# Editing an antibody against ribosomal protein uL18

The target is large ribosomal subunit protein uL18 from Synechococcus sp.: MKTSRKITTQRRHRRIRRKVFGTAERPRLAVFRSHRHIYAQVIDDVAQHTLASASTLDRELREKFKETGTATQEAAALVGRSVAERALQMGISRVVFDRGGKLYHGRVQALAEAAREAGLQF

The starting antibody Fv, numbered sequentially along each chain: VH: QVQLVQSGAEVKKPGASVKVSCKGSGYSDGYIIMHWVRQAPGQRLEWIGEIIWNFPFTKYNQKFKGRVTLTVDISASTAYMELSSLRSEDTAVYYCARDHDDDEFDALAIWGQGTLVTVSS VL: DVVMTQSPLSLPVTPGEPASISCRSSQSLEFYKGEQYLNWYLQKPGQSPQLLIYGASNRASGVPDRFSGSGSGTDFTLKISRVEAEDVGVYYCMQSYDIPRTFGQGTKVEIK

This is the structural model for those sequences.
């Protein structure tokens, strides 16, 4: 991580955009969206490893994805529910949400709402 | 035009590791899936795994579980495949490949030139 | 793993004649809205593979219209309407339906 302390703080009108950061106590729920797929990970950024993950590539949900497709809000909700359930099984209930620079809308919103419904707090 | 440029040929002994690089221009947005495929002499193509650019979600062929690690360096526009505990049967040409349009059937539209890895005692 | 089986494995052809290559999968590659997760590649001598057909029937950019793909479910066909000398090489089908992705054995097309 680069720090701004080495550089004299520049003009107040320029801001470096902050990155969402997860810890073991409150990991980062990161979402990545492609044209055909959506992926979610619960990440401990201190330890730099993934604690839980889910995606539209998961075989466990394949029959459901054959009905919903993989690029839909319904599919995103299934992914959100699945990653939340897996995180809860690992003892993780509190996360910080990282929408990956995407607006809180559409598939990203559907994933997040399903994760909350499944019991994740953020 | 997107081109994938791989590191040069390598000769390794059994038990060693190899790390093959795959550099591609214009990969800054994180919507690219990079695949790795190998071809042993006279054999069919064999898929090794895939990694999502800027979101290190990986899937591996179980055949390589525990021996292969896929990584990306976004600032260098470079993907890496590392294969450890090399055996003579790992002698092959290793390719990186990706879809031209993000995730269209995972149809490997763009291929690197290949990297020959020779494992010999 | 999904097993991909090509036939024939060797296909000698006379220039100007048609060629046909079959690919069968051990399970259906059909997904949402009838999409078929089957792709075709040509590996010319000494070269990397190149994409010919994606999604069973879609010609990749720059691929001549003498190449066509068809089929669904478990049975797929690549056709070359008039083989040219530049078409020699090994043709592979690949399924992208499941992990691991798997390829057929290859069909070597050569001029007799």

All structures and binding outcomes here are computed predictions, not laboratory measurements.

## Variant 1

Q: Heavy D102 grazes target S34 and H35. What does D to E at position 102 do to affinity?

A: It reduces predicted affinity, and the starting design remains the incumbent. No reliable pose emerges to explain why the longer acid fares worse.

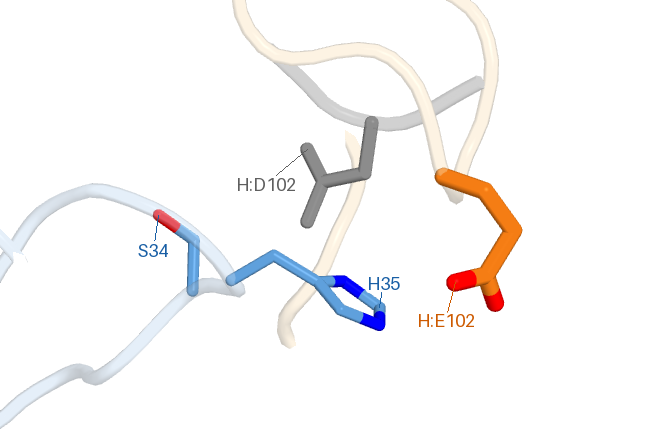
Heavy D to E at position 102, with the old side chain gray, the new orange, and target S34 and H35 blue. Dashes in these pictures mark polar contacts in a single prediction; the discussion ignores those that don't recur across predictions.

## Variant 2

Q: Heavy D99 and D106 lack steady contacts, while light R101 brushes target L57. What follows from heavy D to N at position 99, heavy D to V at 106 and light R to Y at 101?

A: Predicted binding is about unchanged, and the incumbent stays. The replacements are just as peripheral, which may explain the tolerance.

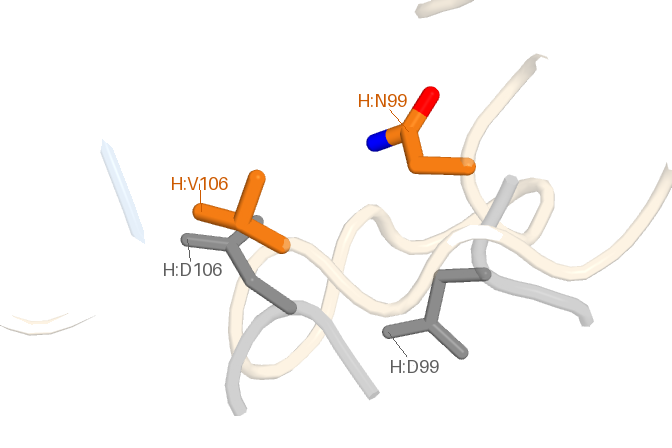
Heavy D to V at position 106 and D to N at 99.

## Variant 3

Q: Heavy D103 skims target H35 and R36. What's the verdict on D to I at position 103?

A: Indifferent: no real predicted change, so the edit is dropped. Isoleucine finds no lasting partner, suggesting this side chain contributes little here.

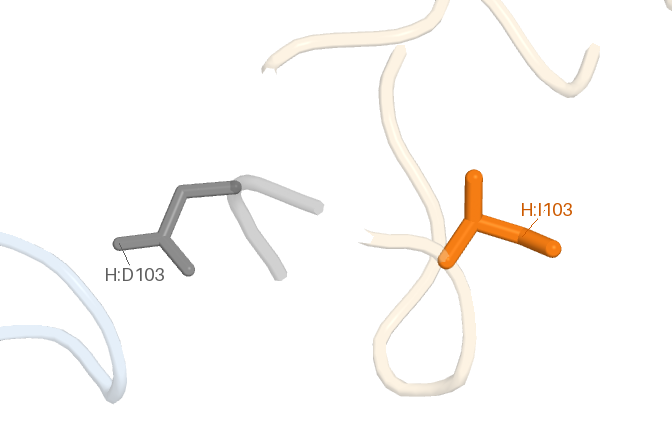
Heavy D to I at position 103.

## Variant 4

Q: Light F31 rests against target F65, K66 and T70; heavy T58 and L108 have no steady partners. Is light F to G at position 31, with heavy T to I at 58 and L to G at 108, favorable or unfavorable?

A: Strongly unfavorable in the prediction, with no dependable pose. Losing the ring plausibly costs packing, though either glycine could also loosen its loop.

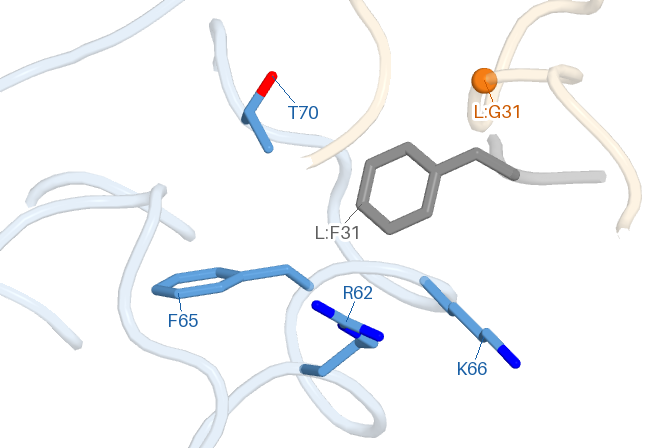
Light F to G at position 31, with target R62, F65, K66 and T70.

## Variant 5

Q: Heavy I52 contacts target F32 and Y39, light Y37 hydrogen-bonds to target R36, and light D98 salt-bridges target R59 and R62. What do heavy I to M at position 52, light Y to F at 37 and light D to E at 98 do to affinity?

A: They sharply reduce predicted affinity and leave the pose uncertain. Even conservative edits change shape, hydrogen bonding or reach, and any of these could be responsible.

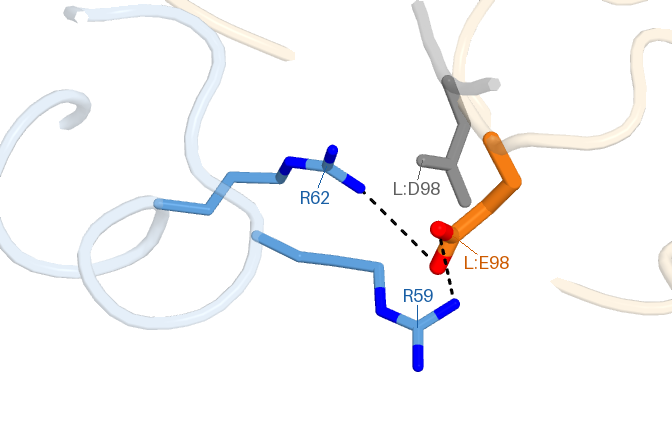
Light D to E at position 98, with target R59 and R62.

## Variant 6

Q: Heavy G30 grazes target F32, heavy D103 skims target H35 and R36, and light F31 lies against the target's F65 patch. What follows from heavy G to Y at position 30, heavy D to Q at 103 and light F to E at 31?

A: Predicted binding weakens, with no trustworthy pose. Removing the F31 ring is again a suspect, but again is not tested alone.

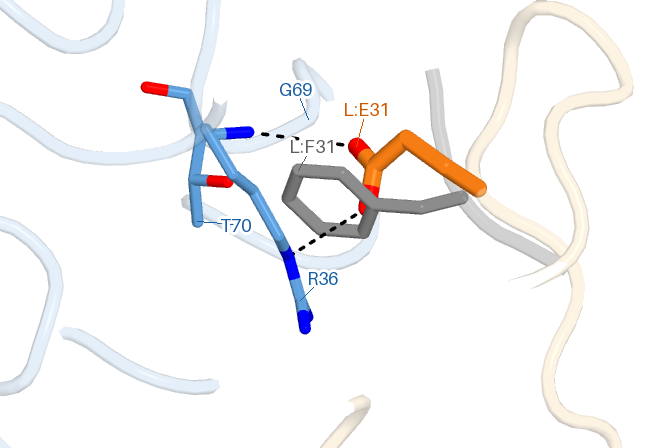
Light F to E at position 31, with target R36, G69 and T70.

## Variant 7

Q: Heavy F105 only just reaches target R36. What's the verdict on F to D at position 105?

A: Favorable: stronger predicted binding, and a new incumbent. Aspartate hydrogen-bonds to target S34 and the R36 backbone, and packs against R36. A compact hydrogen-bond acceptor seems to suit this polar loop better than a ring.

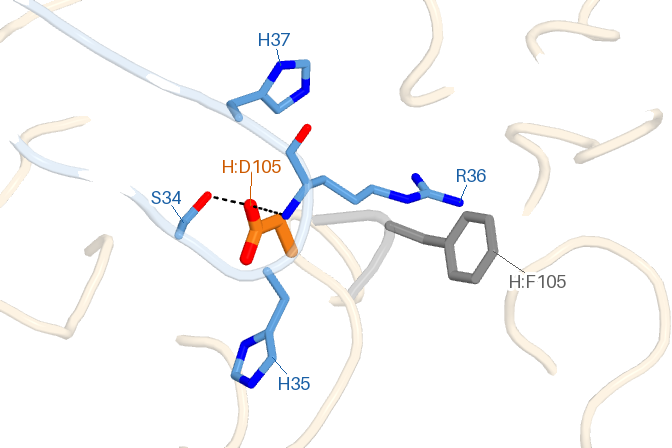
Heavy F to D at position 105, with target S34 through H37.

## Variant 8

Q: Heavy G30 now lacks steady contacts, the light I99 backbone hydrogen-bonds to target R59, and light R101 brushes target L57. Is heavy G to S at position 30, with light I to R at 99 and R to Y at 101, favorable or unfavorable?

A: Favorable, as modelled, and all three join the incumbent. Of these, only light R99 makes steady contact, against target L57. The pose shifts, bringing heavy P56, F57 and D106 against target I43, L57 and R36 respectively, so the gain may reflect reseating.

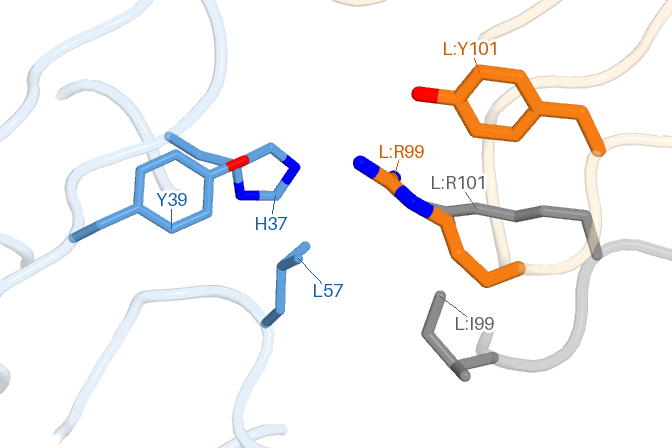
Light I to R at position 99 and R to Y at 101, with target H37, Y39 and L57.

## Variant 9

Q: Heavy D105 engages target S34 and R36, light Y32 covers target E67 through G69 and T72, and light Y37 leans on target R36. What do heavy D to Y at position 105, light Y to M at 32 and light Y to E at 37 do to affinity?

A: They greatly reduce predicted affinity. The pose moves, heavy Y105 merely grazes target H35, and light M32 retains only target G69 and T72. Light E37 gains a salt bridge to target R36 while heavy D106 loses its own, so the new acid may simply displace an existing partner.

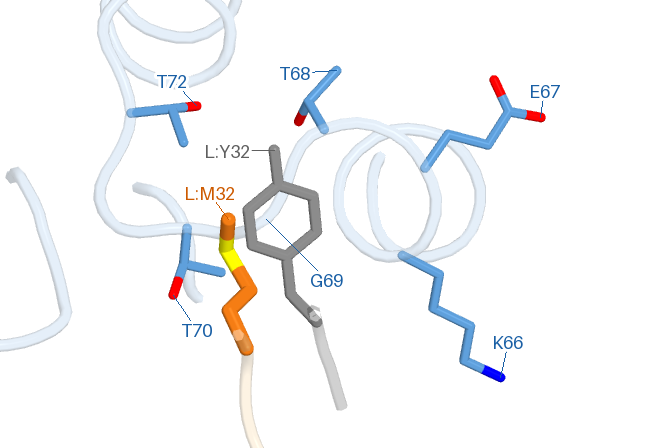
Light Y to M at position 32, with target K66 through T70 and T72.

## Variant 10

Q: Heavy D102 has no steady partner, heavy E104 touches target H35, and heavy D105 hydrogen-bonds to target S34. What follows from heavy D to W at position 102, E to Q at 104 and D to S at 105?

A: Computed binding weakens. The heavy W102 backbone bonds to target H35 and heavy S105 to target R36, but heavy Q104 disengages. Losing the target S34 bond and heavy D106's salt bridge may outweigh the gains.

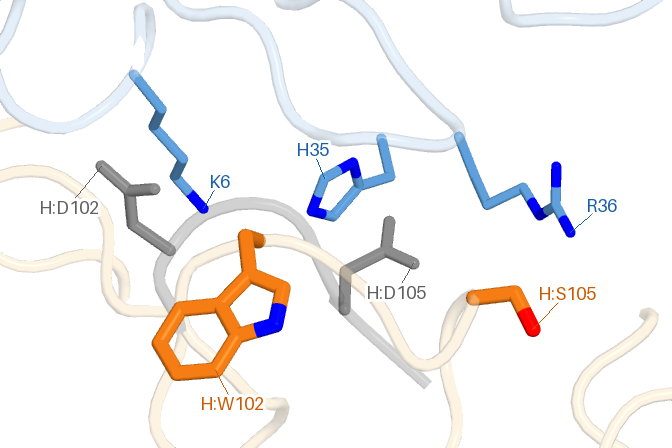
Heavy D to S at position 105 and D to W at 102, with target K6, H35 and R36.

## Variant 11

Q: Heavy D103 engages target H35, light Y32 covers the stretch around target T68, and the light Y97 backbone bonds to target R62. What's the verdict on heavy D to S at position 103, light Y to S at 32 and light Y to D at 97?

A: Favorable: stronger predicted binding, making this the incumbent. Heavy S103 keeps a backbone bond to target H35. Light S32 hydrogen-bonds to the target backbone at K66, E67 and G69, while light D97 adds salt bridges to target R62 and K66. Closer approach and complementary charge may both help.

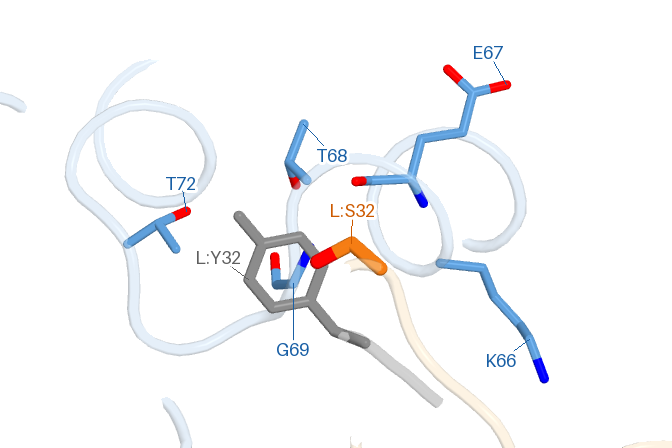
Light Y to S at position 32, with target K66 through G69 and T72.

## Variant 12

Q: Heavy I33 touches target F32, heavy W53 lacks steady contacts, and light S32 bonds to the target backbone. Is heavy I to F at position 33 and W to T at 53, with light S to Y at 32, favorable or unfavorable?

A: Strongly unfavorable, as computed, although heavy F33 additionally reaches target S34 and Y39. Light Y32 packs without serine's hydrogen bonds, a plausible cost, and removing the tryptophan might disturb its own loop.

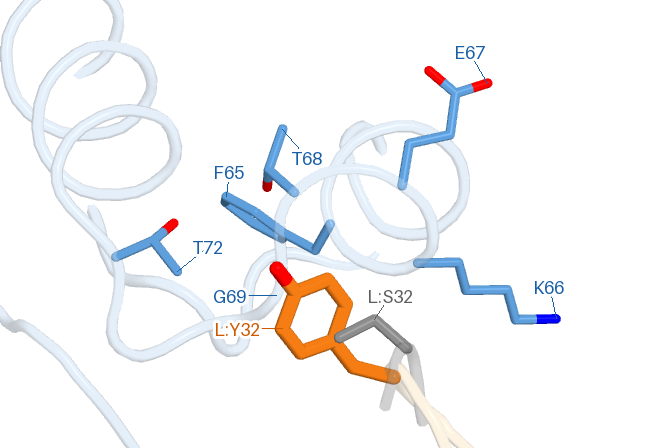
Light S to Y at position 32, with target F65 through G69 and T72.

## Variant 13

Q: Heavy Y31 sits against target F32. What does Y to A at position 31 do to affinity?

A: It lowers predicted affinity. Alanine still touches target F32 but presumably covers less of it, and heavy D105 loses contacts with target R36.

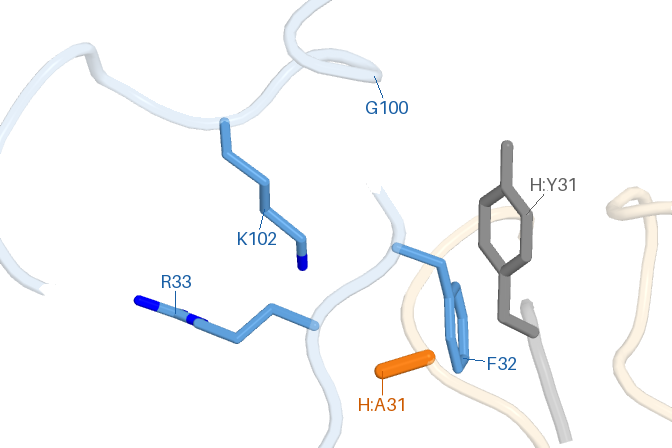
Heavy Y to A at position 31, with target F32, R33, G100 and K102.

## Variant 14

Q: Light E35 only brushes target G69. What consequence does E to H at position 35 have?

A: Modelled binding weakens. Histidine makes no steady contact, and heavy D105 lets go of target S34. The local contacts don't explain this result.

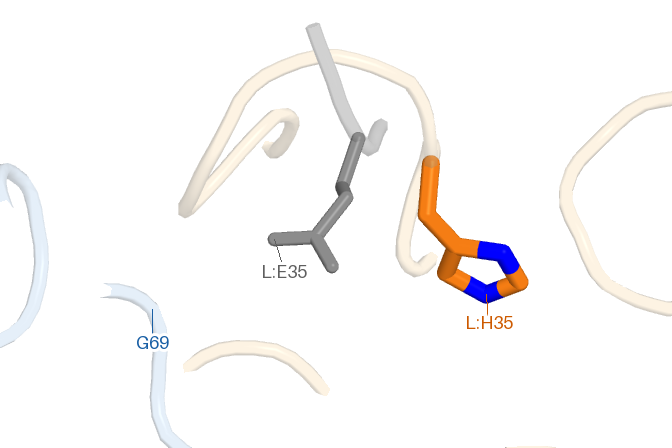
Light E to H at position 35, with target G69.

## Variant 15

Q: Heavy I52 contacts target F32 and Y39, the light E30 backbone bonds to target K66, and light F31 rests on target F65 and K66. What's the verdict on heavy I to L at position 52, light E to Y at 30 and light F to V at 31?

A: Unfavorable: weaker predicted binding. The first two positions keep their contacts, while light V31 trades its partners for target G69, making the missing ring the likeliest cause.

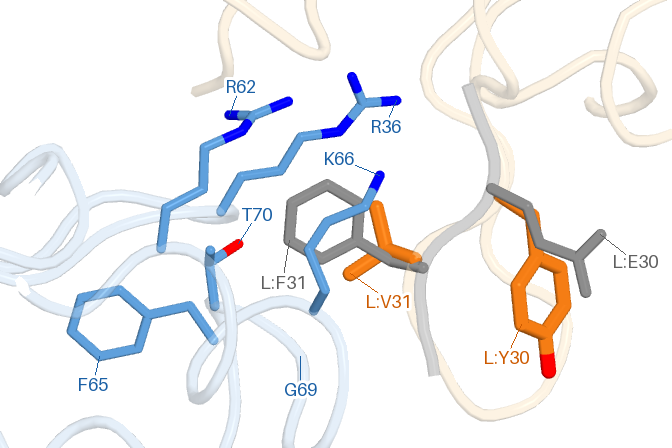
Light F to V at position 31 and E to Y at 30, with target F65, K66 and G69.

## Variant 16

Q: Light D97 salt-bridges target R62 and K66. Is the reversal, D to Y at position 97, favorable or unfavorable?

A: Unfavorable, as predicted. Tyrosine scarcely reaches either residue. This lone edit supports a contribution from the aspartate in variant 11, probably through charge pairing.

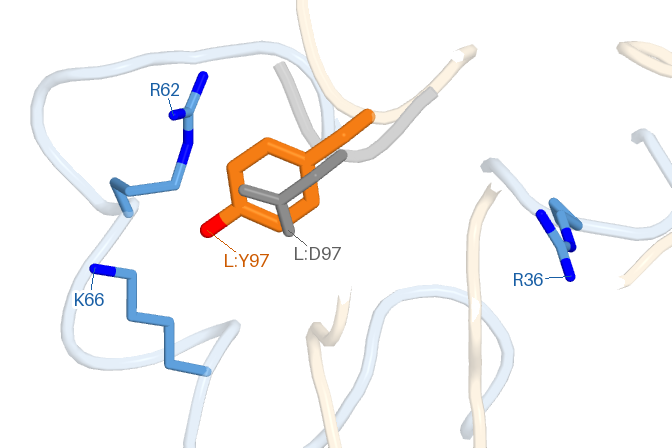
Light D to Y at position 97, with target R36, R62 and K66.

## Variant 17

Q: Heavy I33 touches target F32, light D98 salt-bridges target R59 and R62, and light R99 meets target L57 near the like-charged target R36. What do heavy I to L at position 33, light D to Q at 98 and light R to L at 99 do to affinity?

A: They cut predicted affinity sharply. Heavy L33 only grazes target Y39, while light L99 keeps target L57 and adds a backbone bond to target R59. Light Q98 still touches target R62 but loses the salt bridges, which may outweigh any relief from repulsion.

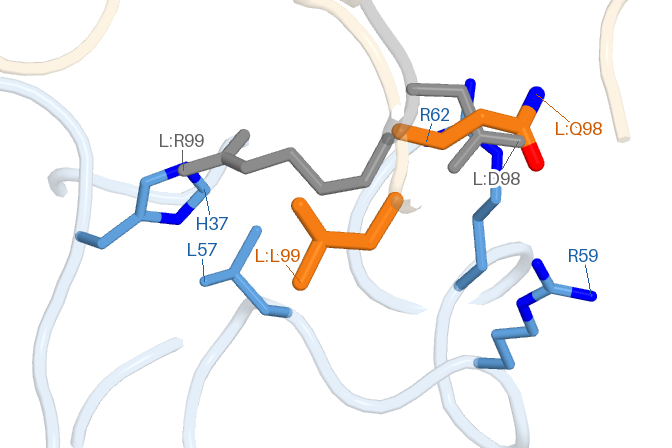
Light R to L at position 99 and D to Q at 98, with target H37, L57, R59 and R62.

## What the target wants

The best design is variant 11, predicted to bind far better than the start, with moderate confidence in its interface: VH: QVQLVQSGAEVKKPGASVKVSCKGSGYSDSYIIMHWVRQAPGQRLEWIGEIIWNFPFTKYNQKFKGRVTLTVDISASTAYMELSSLRSEDTAVYYCARDHDDSEDDALAIWGQGTLVTVSS VL: DVVMTQSPLSLPVTPGEPASISCRSSQSLEFSKGEQYLNWYLQKPGQSPQLLIYGASNRASGVPDRFSGSGSGTDFTLKISRVEAEDVGVYYCMQSDDRPYTFGQGTKVEIK

It carries heavy S30, S103 and D105, and light S32, D97, R99 and Y101.

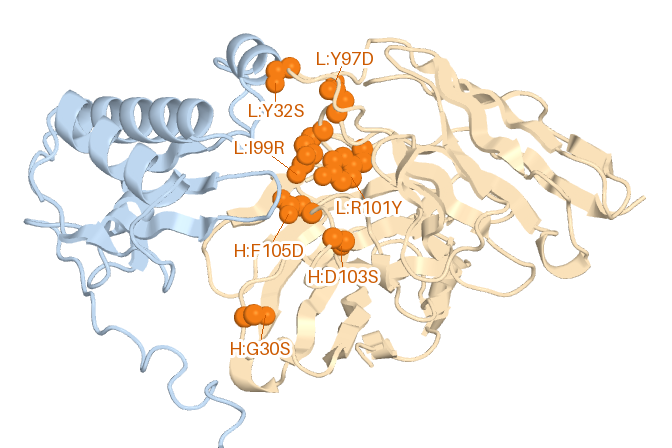
The final complex, with the target pale blue, the binder pale orange and changed side chains as orange spheres.

The predictions favor aromatic and hydrophobic side chains against the target strands around F32 and Y39, supplied by heavy Y31, I33, I52, F55, P56 and F57. Of these, only Y31 is tested alone.

They favor short acids at the polar and basic patches: heavy D105 and D106 at target S34 through R36, and light D97 and D98 at target R59, R62 and K66. Single edits support heavy D105 and light D97. Along target F65 through G69, combined edits suggest a ring at light 31 and a small hydrogen-bonding residue at light 32.

They disfavor rings at heavy 105, alanine at heavy 31, and combinations that remove light F31 or neutralize light D98. Even marginal contacts deserve caution, since glutamate at heavy 102 and histidine at light 35 each weaken predicted binding.